The surface we are covering is a strand-rich face of the bacterial ribosomal protein uL24, along with the loops at its rim. It offers exposed backbone, threonine and asparagine side chains, a tyrosine beside a proline, and several acidic residues.

Target, uL24: MASKNKIVGPKKKTPRKRRVPIIKRGDTVIVTSGKEKGNTGKVLSVNWKQERVVVEGLNMVTKHTKPNPQSQQGGITRLEAPIHYSNIQIYNPTLGRGVRVRLQRTAEGVRQRVCVKTSEVLG

Starting binder, a small helical protein: SDKKLLDRFYKNIKKNIKKKKNYSTVFIDLQYILEKFYKKYKKKKLKKYYYIAKKAYYLRKKMSKKILKKIAKKLLKESFKLIKKAIEKNQ

The predicted pose of the binder on its target:
């Protein structure tokens, strides 16, 4: 087990730039598997390191906050649990389905997201 | 074309309504198409329908599927009729 310097460019590991999230806060996504399959919602937050997103109104869970002894404050909160990237796709309303997305550069060098199947620009 | 886009949305939305599922998607699709055409044709009634679809989306978990179906069907029928008329008038 040898620890090596990572300042040299990409080697055997997945490059960091390939971890660039395709899904952004504010995107509309559709769930492709599990209990929320077929439902859509807006992305509230993205955890790039864990490849998880929080989607408004989807994957709701109940969290119980235990009161301390002597404390009157205990509670039940409902919040959106994170959903892994593998279970969601960006929703394309024009096609009516989830789409795979790739990054593409414009002539001006600006990176934009495009639908893999149609090359339609998403933003 | 606007007509081709409208027809595609109609088919997809109607399919989900008939299956009585995916109502978040139904109302997101309705919001998308209504916003697009109310901005293009400046029809106040389409703006009203857009906000109805938006409200239904946010309240969907508090409503029964029977009520959601009723709202979605009425919205689909009335709003798409207006959009079709607007497209034809501008061709």
């Amino acid at each position: 087990m040898a620890s090596k310097n990572k300042i040299v460019g990409p080697k055997k590991k997945t490059p960091r730039k390939r971890r660039v999230p395709i899904i952004k806060r504010g995107d509309t996504v559709i769930v492709t598997s599990g209990k929320e399959k077929g439902n859509t919602g807006k992305v509230l937050s993205v955890n790039w390191k864990q490849e998880r997103v929080v989607v408004e109104g989807l994957n709701m869970v109940t969290k119980h906050t235990k009161p301390n002894p002597q404390s009157q404050q205990g509670g039940i909160t409902r919040l959106e649990a994170p959903i892994h990237y593998s279970n969601i796709q960006i929703y394309n309303p024009t096609l009516g389905r989830g789409v795979r997305v790739r990054l593409q550069r414009t002539a001006e060098g600006v990176r934009q997201r495009v639908c893999v199947k149609t090359s339609e620009v998403l933003g | 074309s606007d007509k081709k886009l409208l027809d595609r949305f109609y088919k997809n939305i109607k399919k989900n309504i008939k299956k009585k599922k995916n109502y978040s998607t139904v109302f997101i699709d309705l919001q998308y198409i209504l916003e697009k055409f109310y901005k293009k044709y400046k029809k106040k009634k389409l703006k009203k329908y857009y906000y109805i679809a938006k409200k239904a989306y946010y309240l969907r978990k508090k409503m029964s599927k029977k009520i959601l179906k009723k709202i979605a069907k009425k919205l689909l029928k009335e709003s798409f009729k207006l959009i079709k008329k607007a497209i034809e008038k501008n061709q």

Everything here, structures and outcomes alike, comes from computation; nothing has been measured at the bench, and whether any design really binds is unknown.

Let me orient you. On the target, T40 and N39 sit in a central strand. Y91 is in another strand, leading into the loop that holds P93 and T94. E56 and G57 lie in a loop on another side. The binder's helix 1 faces P93 and T94, helix 2 crosses T40 and Y91, and helix 3 reaches E56 and G57.

The reference is the best design so far, beginning with the starting binder. Each step changes the reference, and only a predicted improvement replaces it.

## Step 1: F9->A/D29->I

Binder F9, in helix 1, packs against the target's P93 and T94. Binder D29, in helix 2, hydrogen-bonds to Y91 and packs on it. The substitutions shrink the first side chain and make the second greasy.

What F9->A/D29->I is predicted to do to binding is weaken it, by a large margin. The reference stays.

The model gives no reliable placement for this variant, so new contacts can't be read. Both residues lose something, but they change together, and the contacts don't say which loss matters.

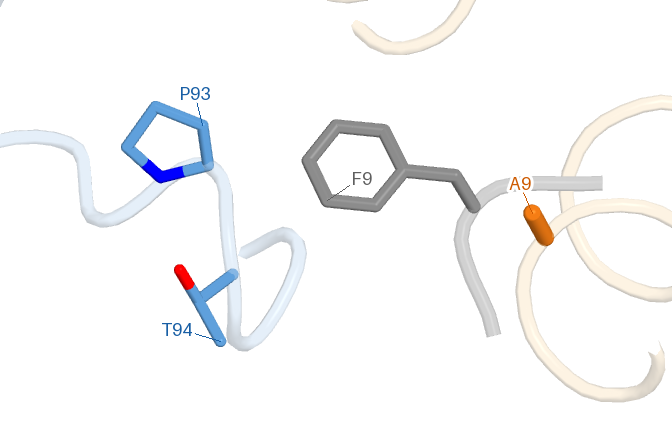
F9->A near target residues P93 and T94, with the old side chain gray, the new one orange and the target's residues blue, and the variant laid onto the earlier design's pose. Each close-up shows one of several predicted models, with close polar atoms joined by dashes; the description keeps to bonds found in a majority of the models.

## Step 2: T25->P/D29->I

T25, early in helix 2, hydrogen-bonds to target T40 and to the backbone of G38, and packs on T40 and Y91. D29 again starts with its contacts to Y91.

Within the binder, the T25->P/D29->I change is predicted to decrease affinity for the target sharply. The reference stays.

Again there is no pose to trust. Proline has no hydroxyl, so the hydrogen bonds from T25's side chain can't survive, which is a likely part of the problem. D29->I comes along, so the blame isn't settled.

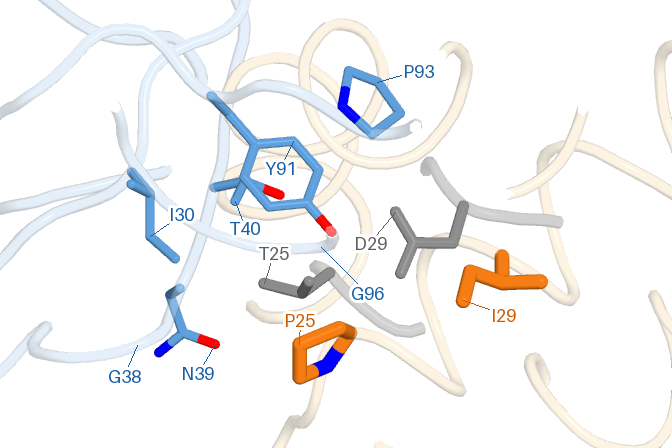
T25->P and D29->I near target residues G38, T40, Y91 and P93, with the variant laid onto the earlier design's pose.

## Step 3: T25->P/K54->R/Y57->Q

T25 has the same contacts as before. In helix 3, K54 has no lasting contact with the target, while Y57 only grazes T40, G41, K42 and E56.

So, this variant versus the reference: the variant is predicted to bind far weaker. The reference stays.

The interface can't be modelled with confidence. T25->P is shared with step 2, and the lost hydroxyl remains a plausible reason, though three substitutions arrive together.

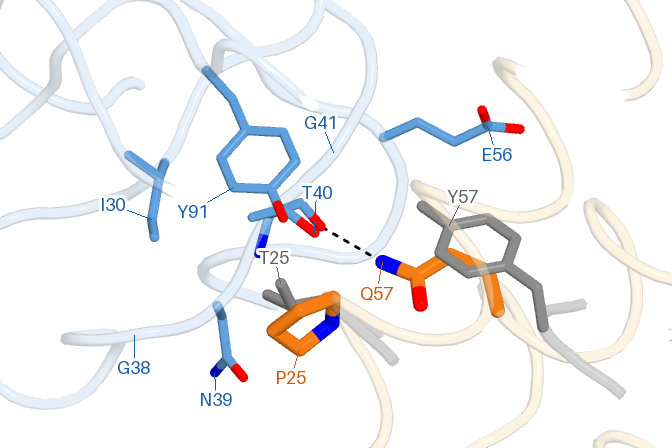
T25->P and Y57->Q near target residues G38, T40, E56 and Y91.

## Step 4: Y10->F/D29->I

Y10, in helix 1, makes no steady contact with the target. D29 holds Y91 as before.

It seems that Y10->F/D29->I, when placed in the reference, is unfavorable to binding, at least by prediction. The drop is plain rather than large, and the reference stays.

The variant's contacts remain uncertain. D29->I does remove a charged partner for Y91, but it has never been tried alone, and the contacts don't explain what Y10->F contributes.

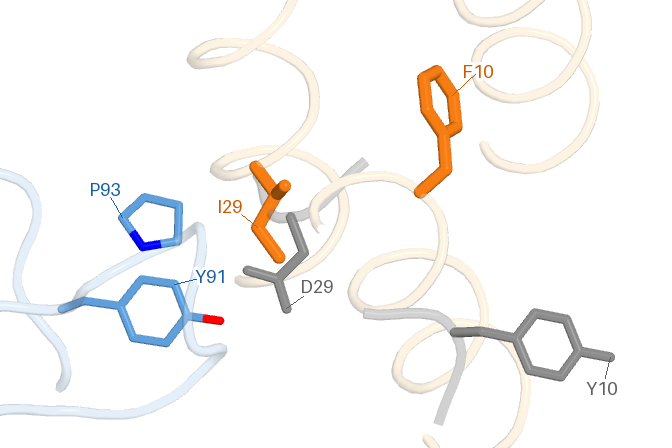
Y10->F and D29->I near target residues Y91 and P93.

## Step 5: I28->K/Y32->H/K61->M

Binder I28, in helix 2, packs on target T28 and T40. Y32, further along that helix, packs on P93. K61, in helix 3, packs on G57 and hydrogen-bonds to its backbone.

Following I28->K/Y32->H/K61->M, this binder is expected to bind the target much more weakly. The reference stays.

No dependable arrangement emerges. One plausible cost is the charge that lysine brings to position 28, where an uncharged side chain had been packing. The other two changes could matter as well.

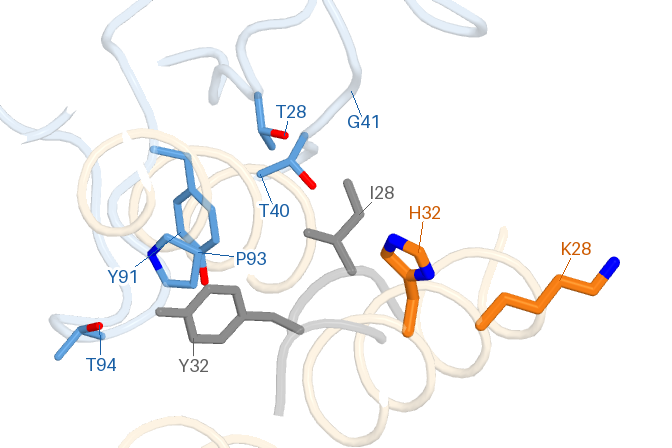
I28->K and Y32->H near target residues T28, T40, Y91 and P93, with the variant laid onto the earlier design's pose.

## Step 6: D29->Y/R60->K

D29 still pairs with Y91. R60, in helix 3, brushes past E56, G57 and L58 without settling on them.

What D29->Y/R60->K does to binding, in the prediction, is weaken it, and by a lot. The reference stays.

We can't tell where the new side chains end up. R60->K keeps its positive charge, whereas D29->Y swaps a small acid for a large ring, and that bulk beside Y91 may be hard to fit. That's an inference, since the two aren't separated.

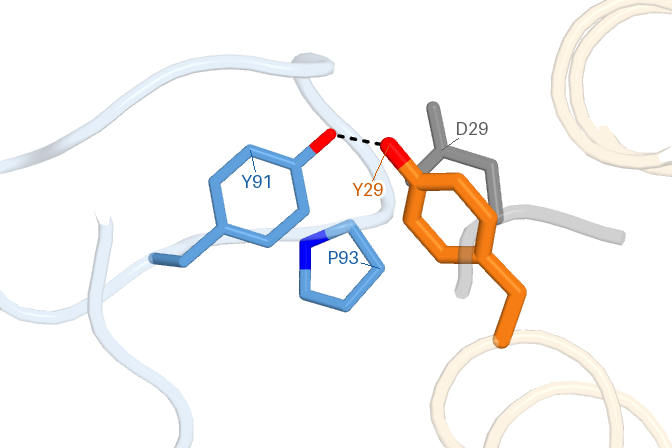
D29->Y near target residues Y91 and P93.

## Step 7: L5->F/N22->S/Y32->K

L5, in helix 1, packs on T94. N22, in the loop before helix 2, packs on G38. Y32 lies against P93.

Within the binder, the L5->F/N22->S/Y32->K change is predicted to cause a large decrease in affinity. The reference stays.

The variant has no settled pose. Y32->K trades a ring that suits proline for a charged chain, which may well hurt, but nothing here isolates it.

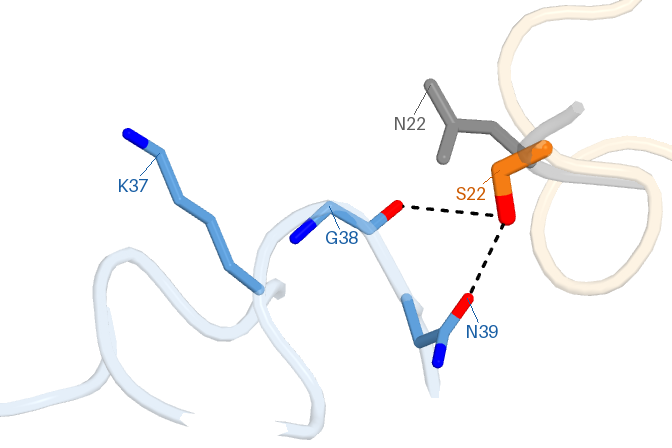
N22->S near target residues K37, G38 and N39.

## Step 8: F9->W/S24->Q/Y57->H

F9 packs on P93 and T94. S24, at the start of helix 2, packs on N39 and hydrogen-bonds to it and to the backbone of T40. Y57 has only its glancing contacts.

So, the F9->W/S24->Q/Y57->H variant versus the reference: a far weaker binder, by prediction. The reference stays.

Once more, the new contacts are unreadable. Glutamine is much longer than serine, so it may not fit where S24 sits so close to the strand. Tryptophan and histidine change other spots too, so this is only a candidate.

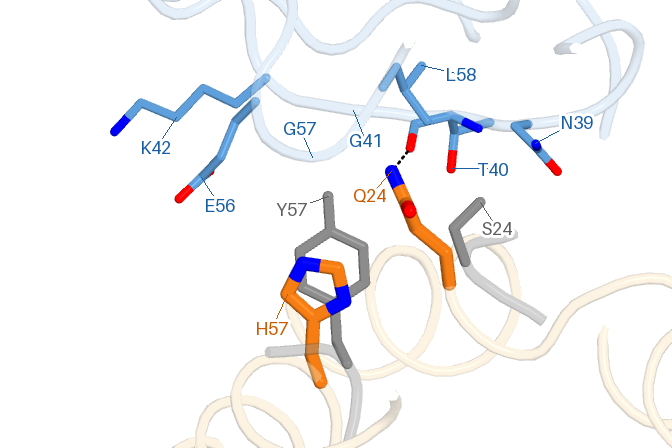
S24->Q and Y57->H near target residues N39, T40, E56 and G57.

## Step 9: N22->S/I28->A/D29->E

N22 packs on G38, I28 on target T28 and T40, and D29 both bonds to and packs on Y91.

It seems that N22->S/I28->A/D29->E, when placed in the reference, is strongly unfavorable to predicted binding. The reference stays.

The model can't commit to an interface. Alanine offers less surface to pack on T40, a reasonable suspect. Glutamate keeps D29's charge but is longer, and we can't separate the effects.

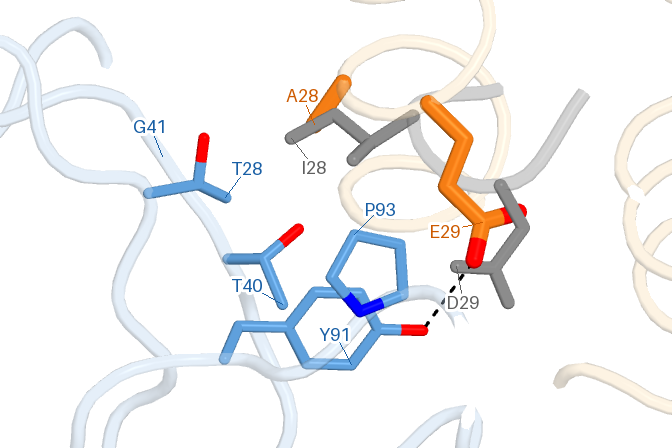
I28->A and D29->E near target residues T28, T40 and Y91.

## Step 10: I28->T/D29->I/I67->E

I28 and D29 start with those same contacts. I67, in helix 4, has no steady contact with the target.

Following I28->T/D29->I/I67->E, this binder is predicted to bind the target more strongly, a plain gain. It becomes the reference, carrying all three substitutions.

Binder T28 now hydrogen-bonds to T40, including its backbone, and still packs there. I29 gives up the hydrogen bond to Y91 but packs on Y91 and P93. Elsewhere, N12 bonds to the backbone of P93, S24's own backbone bonds to T40, and Y57 bonds to the backbone of T40. N22 loses its packing on G38. E67 touches nothing.

A likely reason is that threonine's hydroxyl suits polar T40. D29->I was present in three weaker variants, so its value appears to depend on its companions.

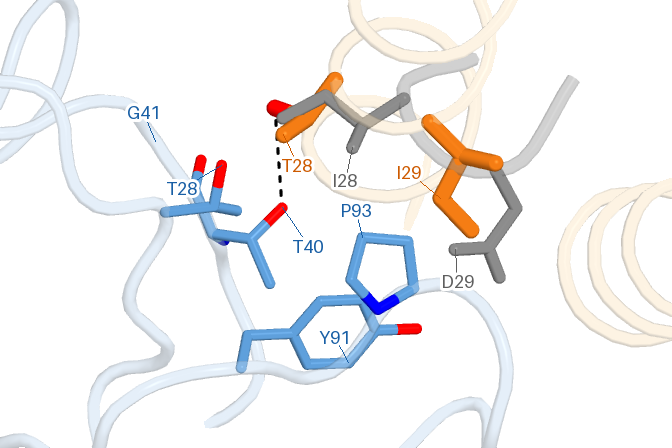
I28->T and D29->I near target residues T28, T40, Y91 and P93.

## Step 11: R8->L/K54->R/Y57->Q

In the new reference, R8 in helix 1 packs on T94, and K54 just skims E56. Y57 hydrogen-bonds to the backbones of T40 and E56 and packs on E56 and G57.

What R8->L/K54->R/Y57->Q is predicted to do to binding is strengthen it, plainly. All three substitutions join the reference.

L8 still packs on T94. R54 now packs on E56 and forms a salt bridge with it, while Q57 keeps only the bond to T40's backbone. Y58 gains packing on E80 but loses a hydrogen bond to E56, and S24 loses its bond to N39.

The opposite charges of R54 and E56 are a plausible source of the gain. K54->R and Y57->Q also appeared in step 3 with T25->P, which adds suspicion to the proline, though the reference and R8->L differ.

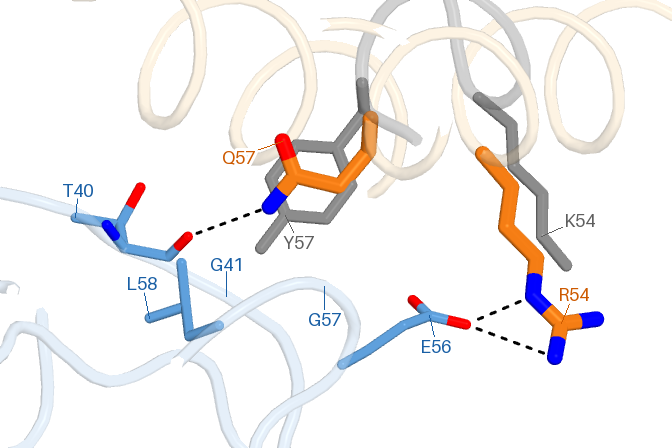
K54->R and Y57->Q near target residues T40, E56 and G57.

## Step 12: N22->H/R54->Y/Q57->T

N22 now hydrogen-bonds to the backbone of G38. R54 has its salt bridge to E56, and Q57 its bond to the backbone of T40.

Within the binder, the N22->H/R54->Y/Q57->T change is predicted to decrease affinity greatly. The reference stays.

The pose is too uncertain to interpret. Tyrosine carries no positive charge, so the salt bridge to E56 can't form, a likely contributor among three.

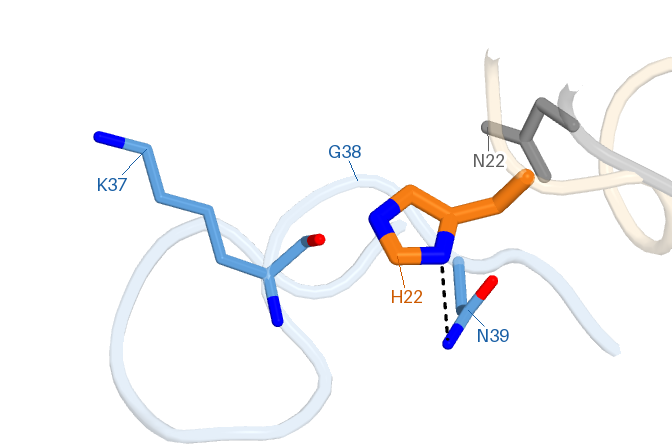
N22->H near target residues K37, G38 and N39.

## Step 13: K20->T/R54->Y/K61->H

K20, in the loop before helix 2, lightly touches G96. R54 pairs with E56, and K61 forms a salt bridge with E36.

So, the K20->T/R54->Y/K61->H variant versus the reference: the variant is predicted to bind far weaker. The reference stays.

No new contacts can be assigned. Two salt bridges to acidic residues are put at risk, since tyrosine is neutral and histidine is often so. R54->Y recurs from step 12, but never by itself.

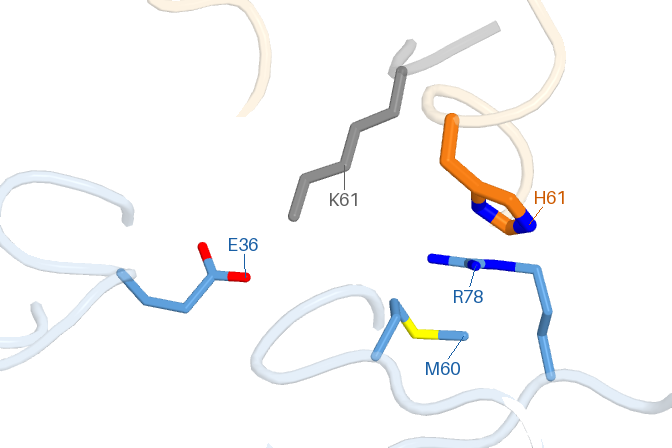
K61->H near target residues E36, M60 and R78.

## Step 14: S24->T/Y32->L/Y58->F

S24 packs on N39 and bonds to the backbone of T40. Y32 packs on P93. Y58, in helix 3, packs on E56, G57 and E80 and hydrogen-bonds to E80.

It seems that S24->T/Y32->L/Y58->F, when placed in the reference, is predicted to be highly unfavorable to binding. The reference stays.

The modelled interface isn't reliable. Phenylalanine has no hydroxyl, so the bond to E80 must go, one plausible cost of several.

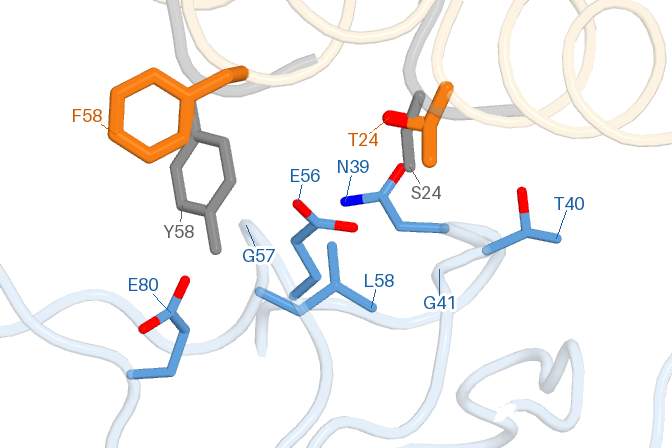
S24->T and Y58->F near target residues N39, T40, E56 and E80.

## Step 15: S24->E/R54->E

S24 keeps its contacts to N39 and T40, and R54 its salt bridge to E56.

Following S24->E/R54->E, this binder is expected to bind the target far more weakly. The reference stays.

The variant can't be placed with confidence. Glutamate at 54 would set negative charge against negative E56, which probably hurts, though S24->E may share the blame.

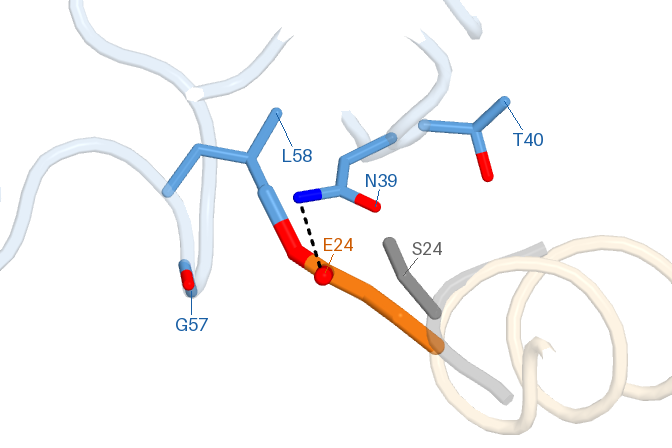
S24->E near target residues N39, T40, G57 and L58.

## Step 16: F9->A/A56->L

F9 packs on P93 and T94. A56, in helix 3, makes no steady contact with the target.

What F9->A/A56->L does to binding, by prediction, is strengthen it, a plain gain. Both substitutions enter the reference.

Neither A9 nor L56 has a steady contact with the target. Instead, N12 adds a hydrogen bond to the backbone of T94 while losing one to Y91, and S24 regains its bond to N39. The contacts explain this only in part. F9's ring appears dispensable in this setting, although F9->A was part of a much weaker variant in step 1.

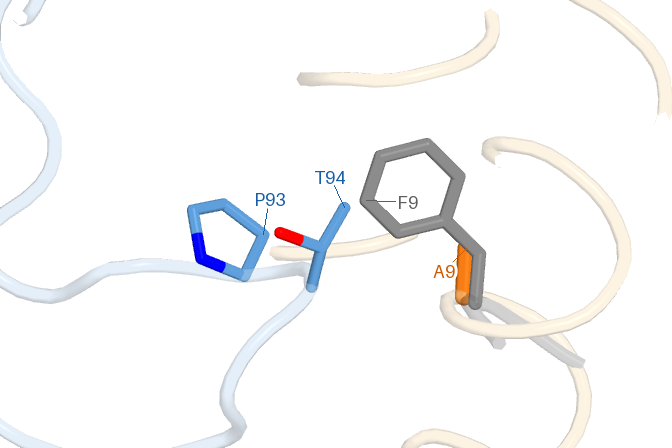
F9->A near target residues P93 and T94.

## The best design

The step 16 design is the best overall, and is predicted to bind far better than the start: SDKKLLDLAYKNIKKNIKKKKNYSTVFTILQYILEKFYKKYKKKKLKKYYYIARKLQYLRKKMSKKELKKIAKKLLKESFKLIKKAIEKNQ

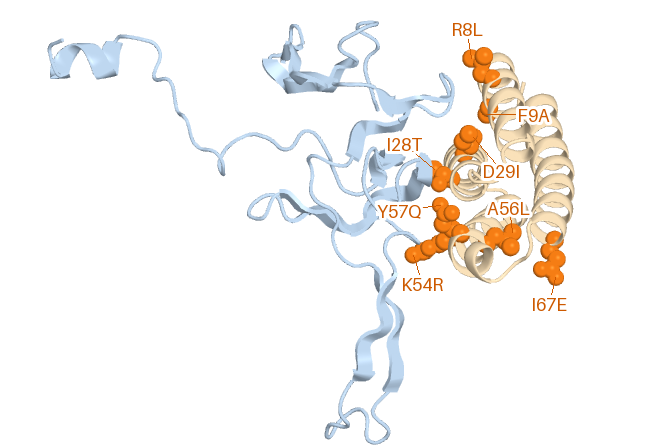
The whole final complex, with the target pale blue, the binder pale orange, and the side chains that differ from the start as orange spheres.

## What this target wants from a binder

The predictions favor a polar centre. Across from T40 and N39, they favor small hydroxyl side chains: S24, T25 and T28. Q, T and E at 24, P at 25, and K or A at 28 all appear only in weaker variants, always with company.

Around Y91, P93 and T94, they favor uncharged packing from L5, L8, I29 and Y32, with N12 bonding to the loop's backbone. H, K and L at 32 all fall in losing combinations. I29 helps only in some company, and F9 can be given up.

Near the acidic residues, positive charge looks useful: R54 toward E56 and K61 toward E36. Y58 should probably keep its hydroxyl for E80, and Q57 its reach to T40's backbone. What the predictions advise against is acid facing E56, proline at 25, and bulk or charge pressed against the T40 strand. Since nearly every substitution travelled with others, treat these as leanings, not rules.